The target is a lysozyme inhibitor LprI-like N-terminal domain-containing protein from Hyphomicrobiales, and the sequence shown may be one domain of it: MRRLLLSACLVVLAAGSAAQAQECDRSDDSQSMMTICAGADYQAADAKLNAAYQDLVGRNDDKSNKLLQTAQRAWITFRDAECAYTTADSEGGSIHPMEVSQCLTELTNERIKQLTSGANCQEGDVSCDSPNEDEGDDPQ

The starting design is a 68-residue minibinder: LEELKATLKSLKEQLAEAFETLHDPDSSDKEVWEAMLAINQLHYLIQQTEGAIFEAEAAEARASGGQQ

Here is the predicted structure of the unmutated complex.
Amino acid sequence: MRRLLLSACLVVLAAGSAAQAQECDRSDDSQSMMTICAGADYQAADAKLNAAYQDLVGRNDDKSNKLLQTAQRAWITFRDAECAYTTADSEGGSIHPMEVSQCLTELTNERIKQLTSGANCQEGDVSCDSPNEDEGDDPQ
Amino acid sequence: LEELKATLKSLKEQLAEAFETLHDPDSSDKEVWEAMLAINQLHYLIQQTEGAIFEAEAAEARASGGQQ
Repeated sequence: MRRLLLSACLVVLAAGSAAQAQECDRSDDSQSMMTICAGADYQAADAKLNAAYQDLVGRNDDKSNKLLQTAQRAWITFRDAECAYTTADSEGGSIHPMEVSQCLTELTNERIKQLTSGANCQEGDVSCDSPNEDEGDDPQ
Repeated sequence: LEELKATLKSLKEQLAEAFETLHDPDSSDKEVWEAMLAINQLHYLIQQTEGAIFEAEAAEARASGGQQ
């Protein structure tokens, strides 16, 4: 009866312990386990986003942080609305919780890229390509 | 089952409150940050709770009649 239970805070401090959490068992193909695993993936993506956001806060001055906060508030509203829209077809079904978590994860991963590097530096974005001899962007 | 449904309702109410804080122009930076963290954790809990409700409903269907 030792009940040395680790609290749900484990997911917050999951640095080494997340690998030992027995909630997500990918060999279990039940829908309930697939939902658990999608939740774990979302929590991991969310932790990375929080870290990227706080790193920017620490680098930015106060005015830039107000703009960042405004953008993040708008992004959270967009994320929730987008995932409600893209998962509407499964609403009420047993796969819906998993699909919402997967959508949240995908949008969160995209936001992390925007916050941590040259997000939107794609072939149509001329601001990212220095015209140095081809070459300023050959840093590989 | 009824406890899970009550929990889901409470989590959704908390989510709405966290969005109210997020959008409130009088919220401090700390309150906005805490709302962002809360919204994301509430989404996790909501989706896990909905999954648990489906599992509990399926288990009750098996126990009550063996309708397959």

The site is mostly helical. It includes the target's stretch from Ser32 to Gln54, another from Gln69 to Asp80, and a patch around Pro97 beside the loop that holds Ser94. The binder meets it with two helices, chiefly the second.

All structures and outcomes here come from computer prediction, with nothing measured in the laboratory. Each trial changes binder residues in the parent, meaning the best design so far, and is compared with that parent.

## Trial 1

What happens with lysine in place of Glu50 and asparagine in place of Phe54, both in the second helix?

Predicted binding is improved, and this design becomes the parent. Lys50 rests on the target's Pro97, as glutamate did. Phe54 lay against the target's loop from Gly92 to Ser94, whereas Asn54 packs on Ser94 and hydrogen-bonds to its backbone. A small polar side chain may suit this exposed backbone, though either change could be responsible.

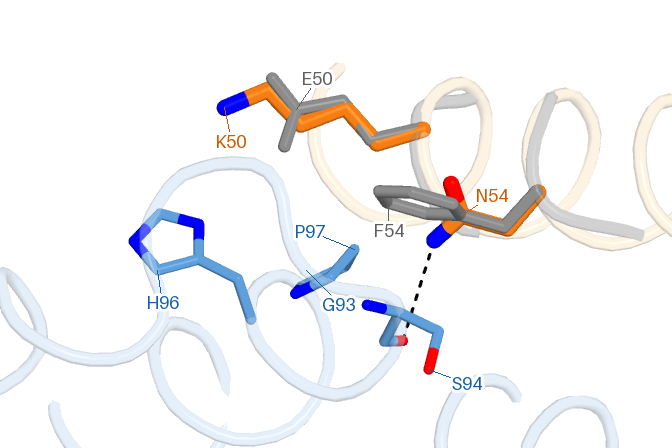
Lys50 and Asn54 near the target's Gly93, Ser94, His96 and Pro97, with old side chains gray, new ones orange and target residues blue. Dashes in these pictures mark polar contacts in a single prediction; some don't hold up in repeat predictions, and the text doesn't count them.

## Trial 2

How does the binder fare with asparagine in place of Asp24, in a loop, and glutamate in place of Tyr44, in the second helix?

The pair is predicted to destabilize the complex severely. Tyr44 covered the target's Gly39, Tyr42 and Gln43, but glutamate misses Gly39, and the binder's Gln48 loses its hydrogen bond to the target's Thr35 backbone. Asn24 gains a backbone hydrogen bond to the target's Arg73. Losing the ring is the likelier cause, since glycine leaves room for a flat side chain to lie against the helix.

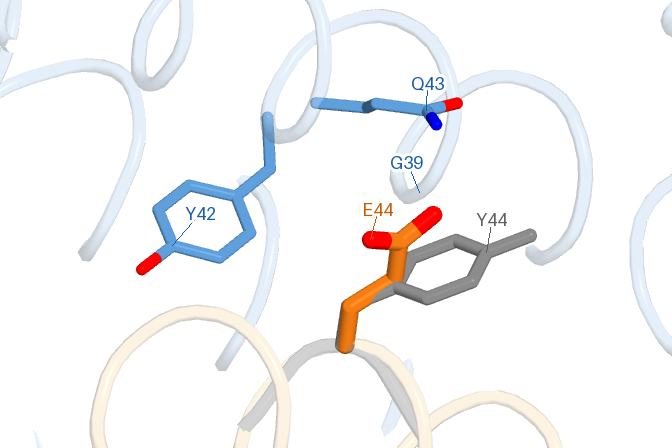
Glutamate in place of Tyr44, by the target's Gly39, Tyr42 and Gln43.

## Trial 3

What comes of glutamine in place of Glu34 and leucine in place of Glu55?

Predicted binding is essentially unchanged, so the parent stays. Both sit in the second helix, where position 34 makes no lasting target contact and position 55 only grazes the target's Ser32, before and after. Neither charge appears to matter much.

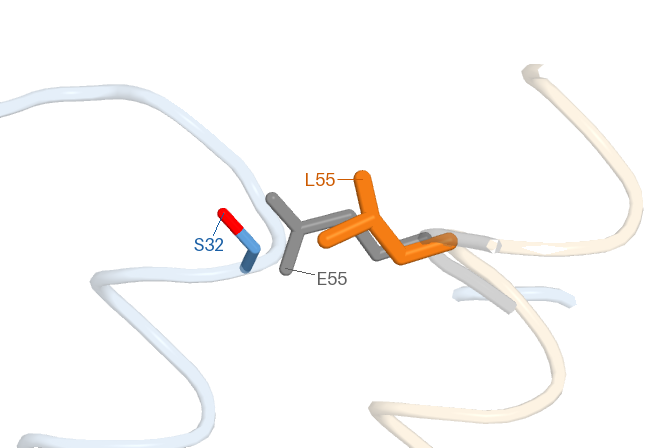
Leucine in place of Glu55, near the target's Ser32.

## Trial 4

And leucine in place of Asp29, with proline in place of Ala52?

These changes are expected to reduce affinity and are dropped. Asp29, early in the second helix, formed a salt bridge with the target's Lys66 and a hydrogen bond to its Gln69, and leucine can make neither. Position 52 stays off the target, but proline may distort the helix. New contacts elsewhere, with the target's Tyr53 and Gly93, do not compensate.

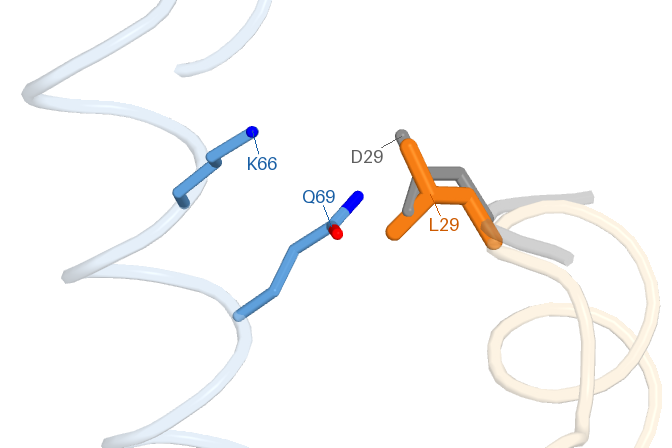
Leucine in place of Asp29, with the target's Lys66 and Gln69.

## Trial 5

What does tyrosine in place of Asp24 do by itself?

It leaves predicted binding about level and is not kept. Either side chain at this loop position just brushes the target's Arg73. Since the aspartate seems dispensable, suspicion in trial 2 falls more heavily on position 44.

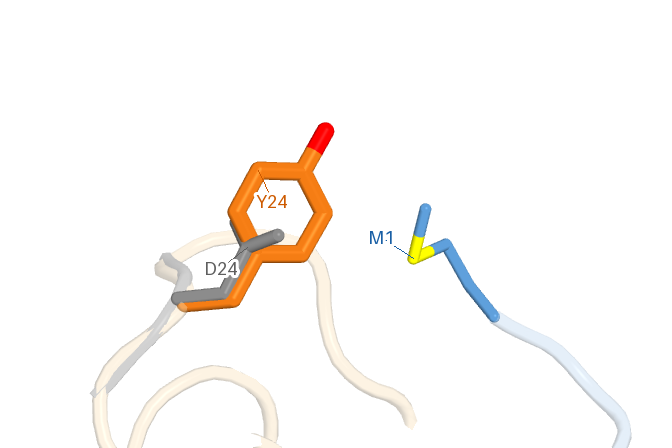
Tyrosine in place of Asp24, with the target's Met1.

## Trial 6

What follows from tyrosine in place of Asn40 and valine in place of Gln47, both in the second helix?

The combination is predicted to impair binding greatly. Asn40 hydrogen-bonded to the target's Asp46 and Arg79, while Gln47 lay on its Pro97 and Val100. The variant cannot be placed reliably, so its contacts are unknown. Tyrosine may crowd a polar spot, and valine is shorter and less suited to a helix than glutamine.

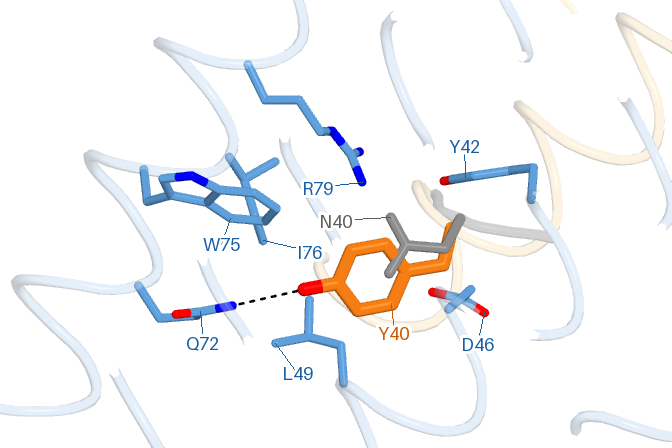
Tyrosine in place of Asn40, among target residues including Tyr42, Asp46, Trp75 and Arg79.

## Trial 7

Does asparagine in place of Leu1, at the binder's N-terminus, make a difference?

Predicted binding is greatly improved, and the change is carried into a new parent. Neither residue holds a contact with the target, so the interface offers no explanation. Asparagine often caps the start of a helix and might steady the binder, but that is conjecture.

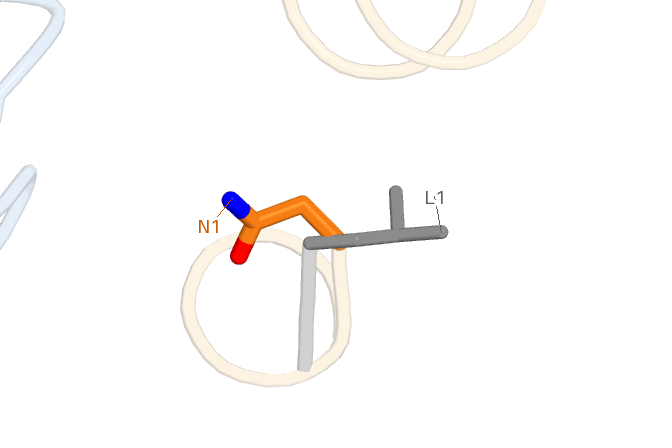
Asparagine in place of Leu1, with no target residue close enough to draw.

## Trial 8

What about aspartate in place of Tyr44 and lysine in place of its neighbor Leu45?

A large drop in affinity is expected, and the parent stands. Asp44 touches and hydrogen-bonds to the target's Gln43 but abandons its Gly39 and Tyr42. Lys45 loses leucine's faint contact with the target's Val11. A short, charged side chain probably cannot replace the ring's broad cover.

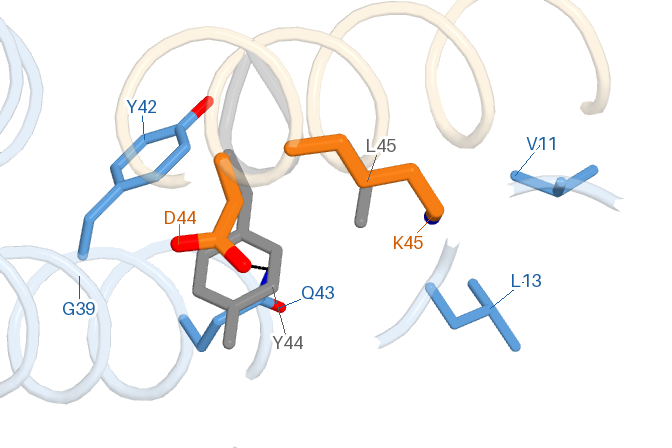
Asp44 and Lys45, with the target's Val11, Leu13, Gly39, Tyr42 and Gln43.

## Trial 9

How do threonine in place of Gln14 and threonine in place of Met36 affect the design?

Together they are predicted to destabilize the complex, so neither is retained. Position 14, in the first helix, only skims the target's N-terminal stretch either way. In the second helix, Met36 spanned the target's Gln72 and Ile76, while threonine reaches Ile76 alone. Methionine's long, flexible side chain may fill this space better.

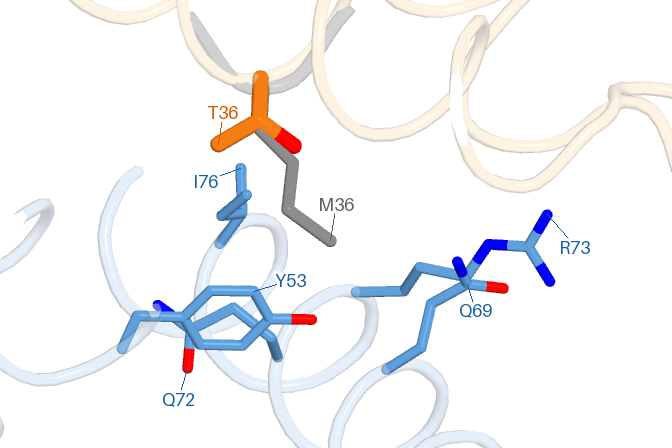
Threonine in place of Met36, by the target's Tyr53, Gln69, Gln72, Arg73 and Ile76.

## Trial 10

What is the effect of phenylalanine in place of Tyr44?

Predicted binding hardly moves, and tyrosine stays. Phenylalanine covers the same target residues, Gly39, Tyr42 and Gln43. This change removes only the hydroxyl, which suggests that the ring does the work.

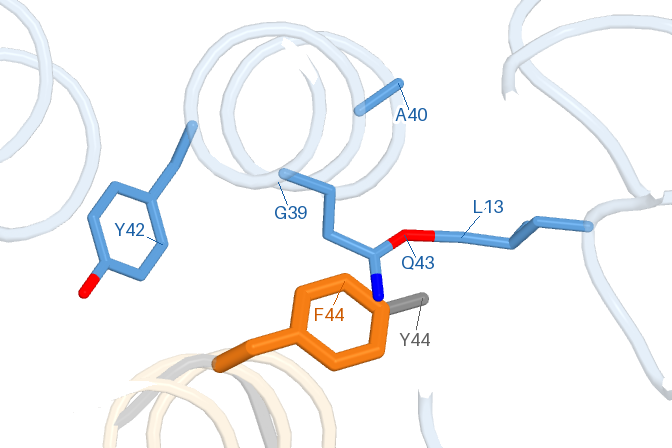
Phenylalanine in place of Tyr44, with target residues including Gly39, Tyr42 and Gln43.

## Trial 11

What does arginine in place of Phe19, in the first helix, bring?

Affinity is expected to stay much the same, and the change is set aside. Phenylalanine packed against the target's Ile76 and Asp80, whereas arginine forms a salt bridge with Asp80. The exchange could be an even one, or the position may contribute little.

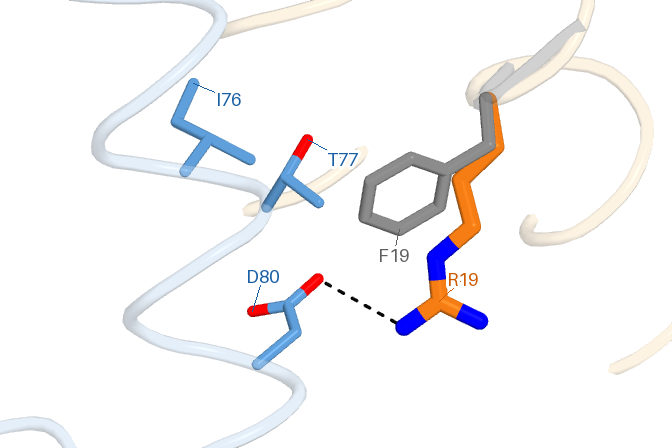
Arginine in place of Phe19, near the target's Ile76, Thr77 and Asp80.

## Trial 12

What results from histidine in place of Val32 and histidine in place of Tyr44?

Predicted binding is reduced, and the parent is kept. His44 retains the ring's contacts and adds a hydrogen bond to the target's Gln43. Earlier in the same helix, His32 keeps valine's contact with the target's Arg73 but not with Gln69. The binder's His23 and Asp29 also lose hydrogen bonds to the target's Thr77 and Gln69, respectively, so the cost may lie around position 32.

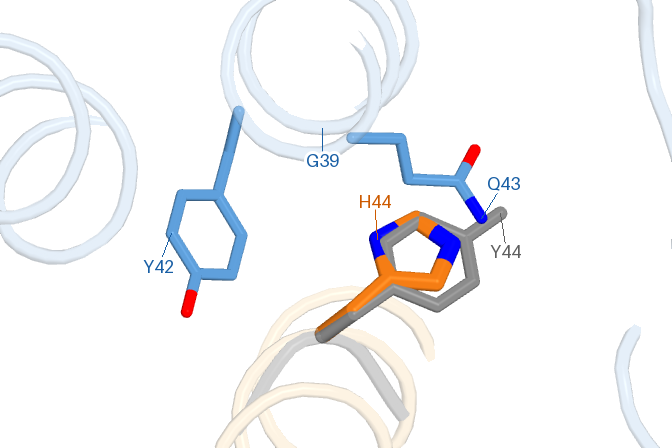
Histidine in place of Tyr44, against the target's Gly39, Tyr42 and Gln43.

## Trial 13

Does serine in place of Thr7 matter?

No real shift in binding is predicted, and the parent carries on. Thr7, in the first helix, scarcely reached the target's Ala14, and serine has no regular partner. There seems to be little to lose here.

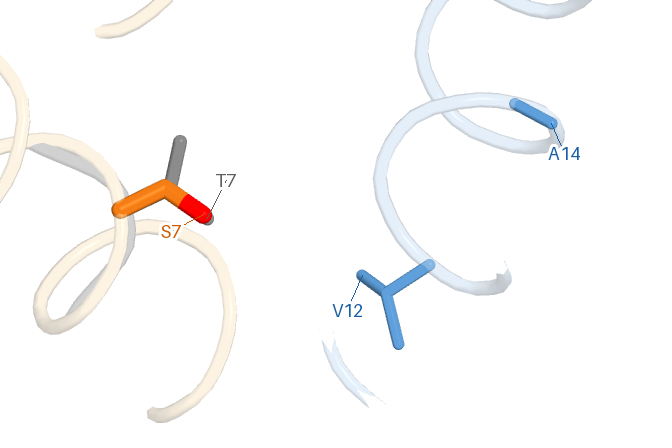
Serine in place of Thr7, with the target's Val12 and Ala14.

## Trial 14

Where do glutamine in place of His23 and tryptophan in place of Tyr44 lead?

They are predicted to impair binding and go no further. At the end of the first helix, Gln23 loses histidine's hydrogen bond to the target's Thr77. Trp44 still covers the target's Gly39, Tyr42 and Gln43, and hydrogen-bonds to Gln43. The missing bond or the bulkier ring could be at fault.

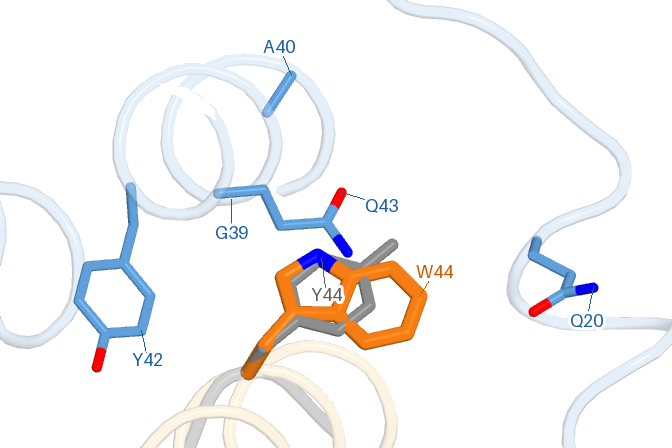
Tryptophan in place of Tyr44, with target residues including Gly39, Tyr42 and Gln43.

## Trial 15

How does the design respond to isoleucine in place of Phe19 and lysine in place of Asn40?

Predicted binding is about equal to the parent's, and neither change is adopted. The binder shifts, and Ile19 is out of contact. Lys40 gives up asparagine's bond to the target's Arg79 but makes a salt bridge with its Asp46, a hydrogen bond to its Asn50 and a backbone hydrogen bond to its Tyr42. This polar patch apparently accepts more than one partner.

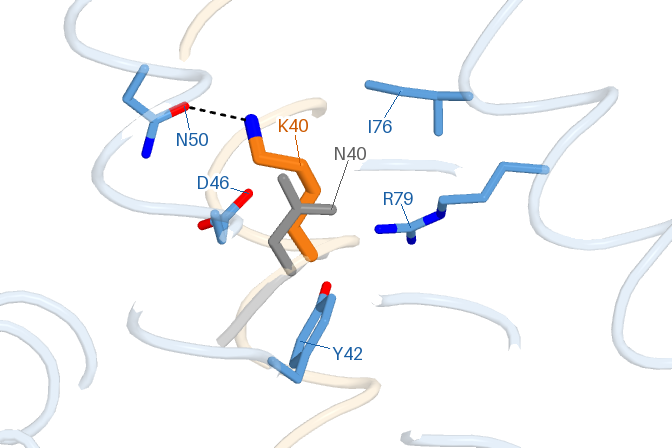
Lysine in place of Asn40, among the target's Tyr42, Asp46, Asn50, Ile76 and Arg79.

## Trial 16

What happens with histidine in place of Trp33 and glutamine in place of Tyr44?

Affinity is expected to fall sharply, so both are discarded. Trp33, in the second helix, spread over the target's Asn50, Tyr53 and Gln54, while histidine only hydrogen-bonds to Gln54. Gln44 misses the target's Gly39. The binder moves, losing hydrogen bonds to the target's Gln69 and Thr35. Shrinking two aromatic surfaces probably costs too much packing, though their shares cannot be separated.

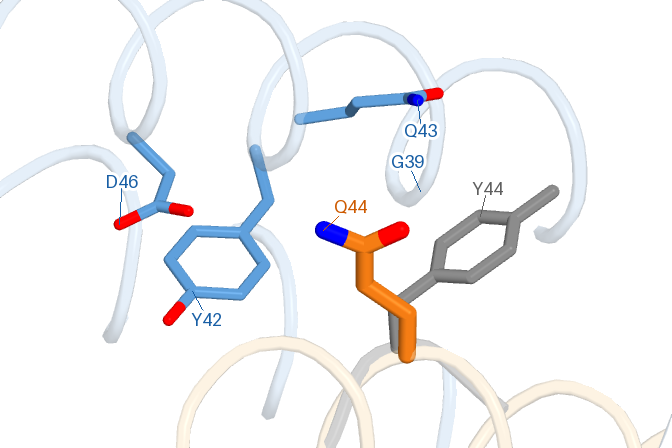
Glutamine in place of Tyr44, by the target's Gly39, Tyr42, Gln43 and Asp46.

## Trial 17

And tryptophan in place of Leu11, with methionine in place of Gly51?

This pair is predicted to destabilize the complex, and the parent remains. Trp11, in the first helix, loses a marginal contact with the target's Val11. In the second helix, Met51 packs on the target's Ser32, Thr35 and Ile36, where glycine made little contact. Although hydrogen bonds appear elsewhere, the binder's Gln48 and Asn54 lose theirs to the target's backbone. The added bulk may prevent a close approach.

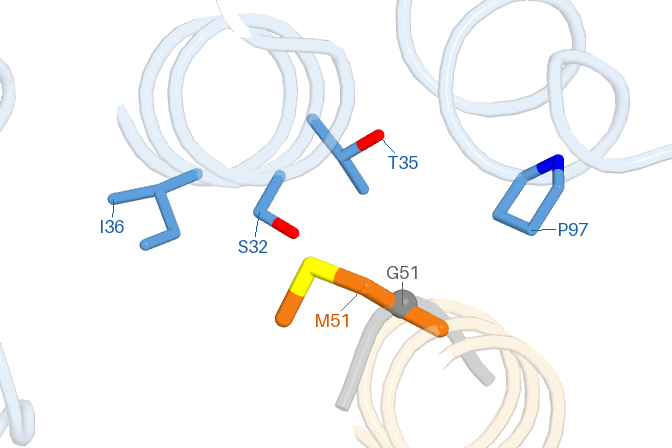
Methionine in place of Gly51, with the target's Ser32, Thr35, Ile36 and Pro97.

## Trial 18

What does asparagine in place of His43, in the second helix, do?

Predicted binding is practically unchanged, and histidine stays. Asparagine packs less against the target's Asp80 but preserves the hydrogen bond to it and the contact with its Leu104. The binder's Asn40 also gains a hydrogen bond to the target's Tyr42. A polar side chain that reaches Asp80 seems sufficient.

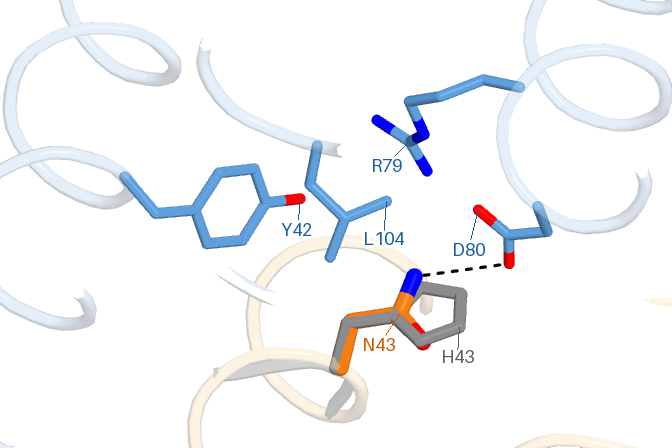
Asparagine in place of His43, near the target's Tyr42, Arg79, Asp80 and Leu104.

## What the target wants

The best design overall comes from trial 7 and carries Asn1, Lys50 and Asn54: NEELKATLKSLKEQLAEAFETLHDPDSSDKEVWEAMLAINQLHYLIQQTKGAINEAEAAEARASGGQQ

Its interface is modelled with confidence, and its predicted binding is far better than the starting design's.

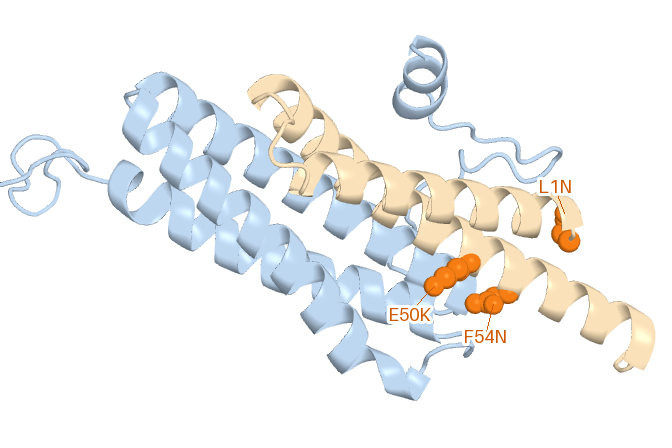
The final complex, with the target pale blue, the binder pale orange and side chains that differ from the start as orange spheres.

The predictions favor a second helix that presents tyrosine or phenylalanine at position 44, over the target's Gly39, Tyr42 and Gln43. They also favor keeping the binder's Trp33 against the target's Tyr53, Met36 against its Ile76, and Val32 and Gln47 as packing partners, although these were only changed in pairs.

Polar target groups appear to want polar partners: aspartate at binder position 29 for Gln69, asparagine or lysine at 40 for Asp46, histidine or asparagine at 43 for Asp80, and histidine at 23 for Thr77. The binder's Gln48 and Asn54 bond to the target's backbone, with Asn54 favored together with Lys50. Asparagine is preferred to leucine at position 1, for reasons the contacts do not reveal, while positions 7, 19, 24, 34 and 55 look tolerant.

On evidence from paired changes, the predictions argue against acidic or amide side chains at 44, tyrosine at 40 with valine at 47, bulk at 51 and proline within the second helix.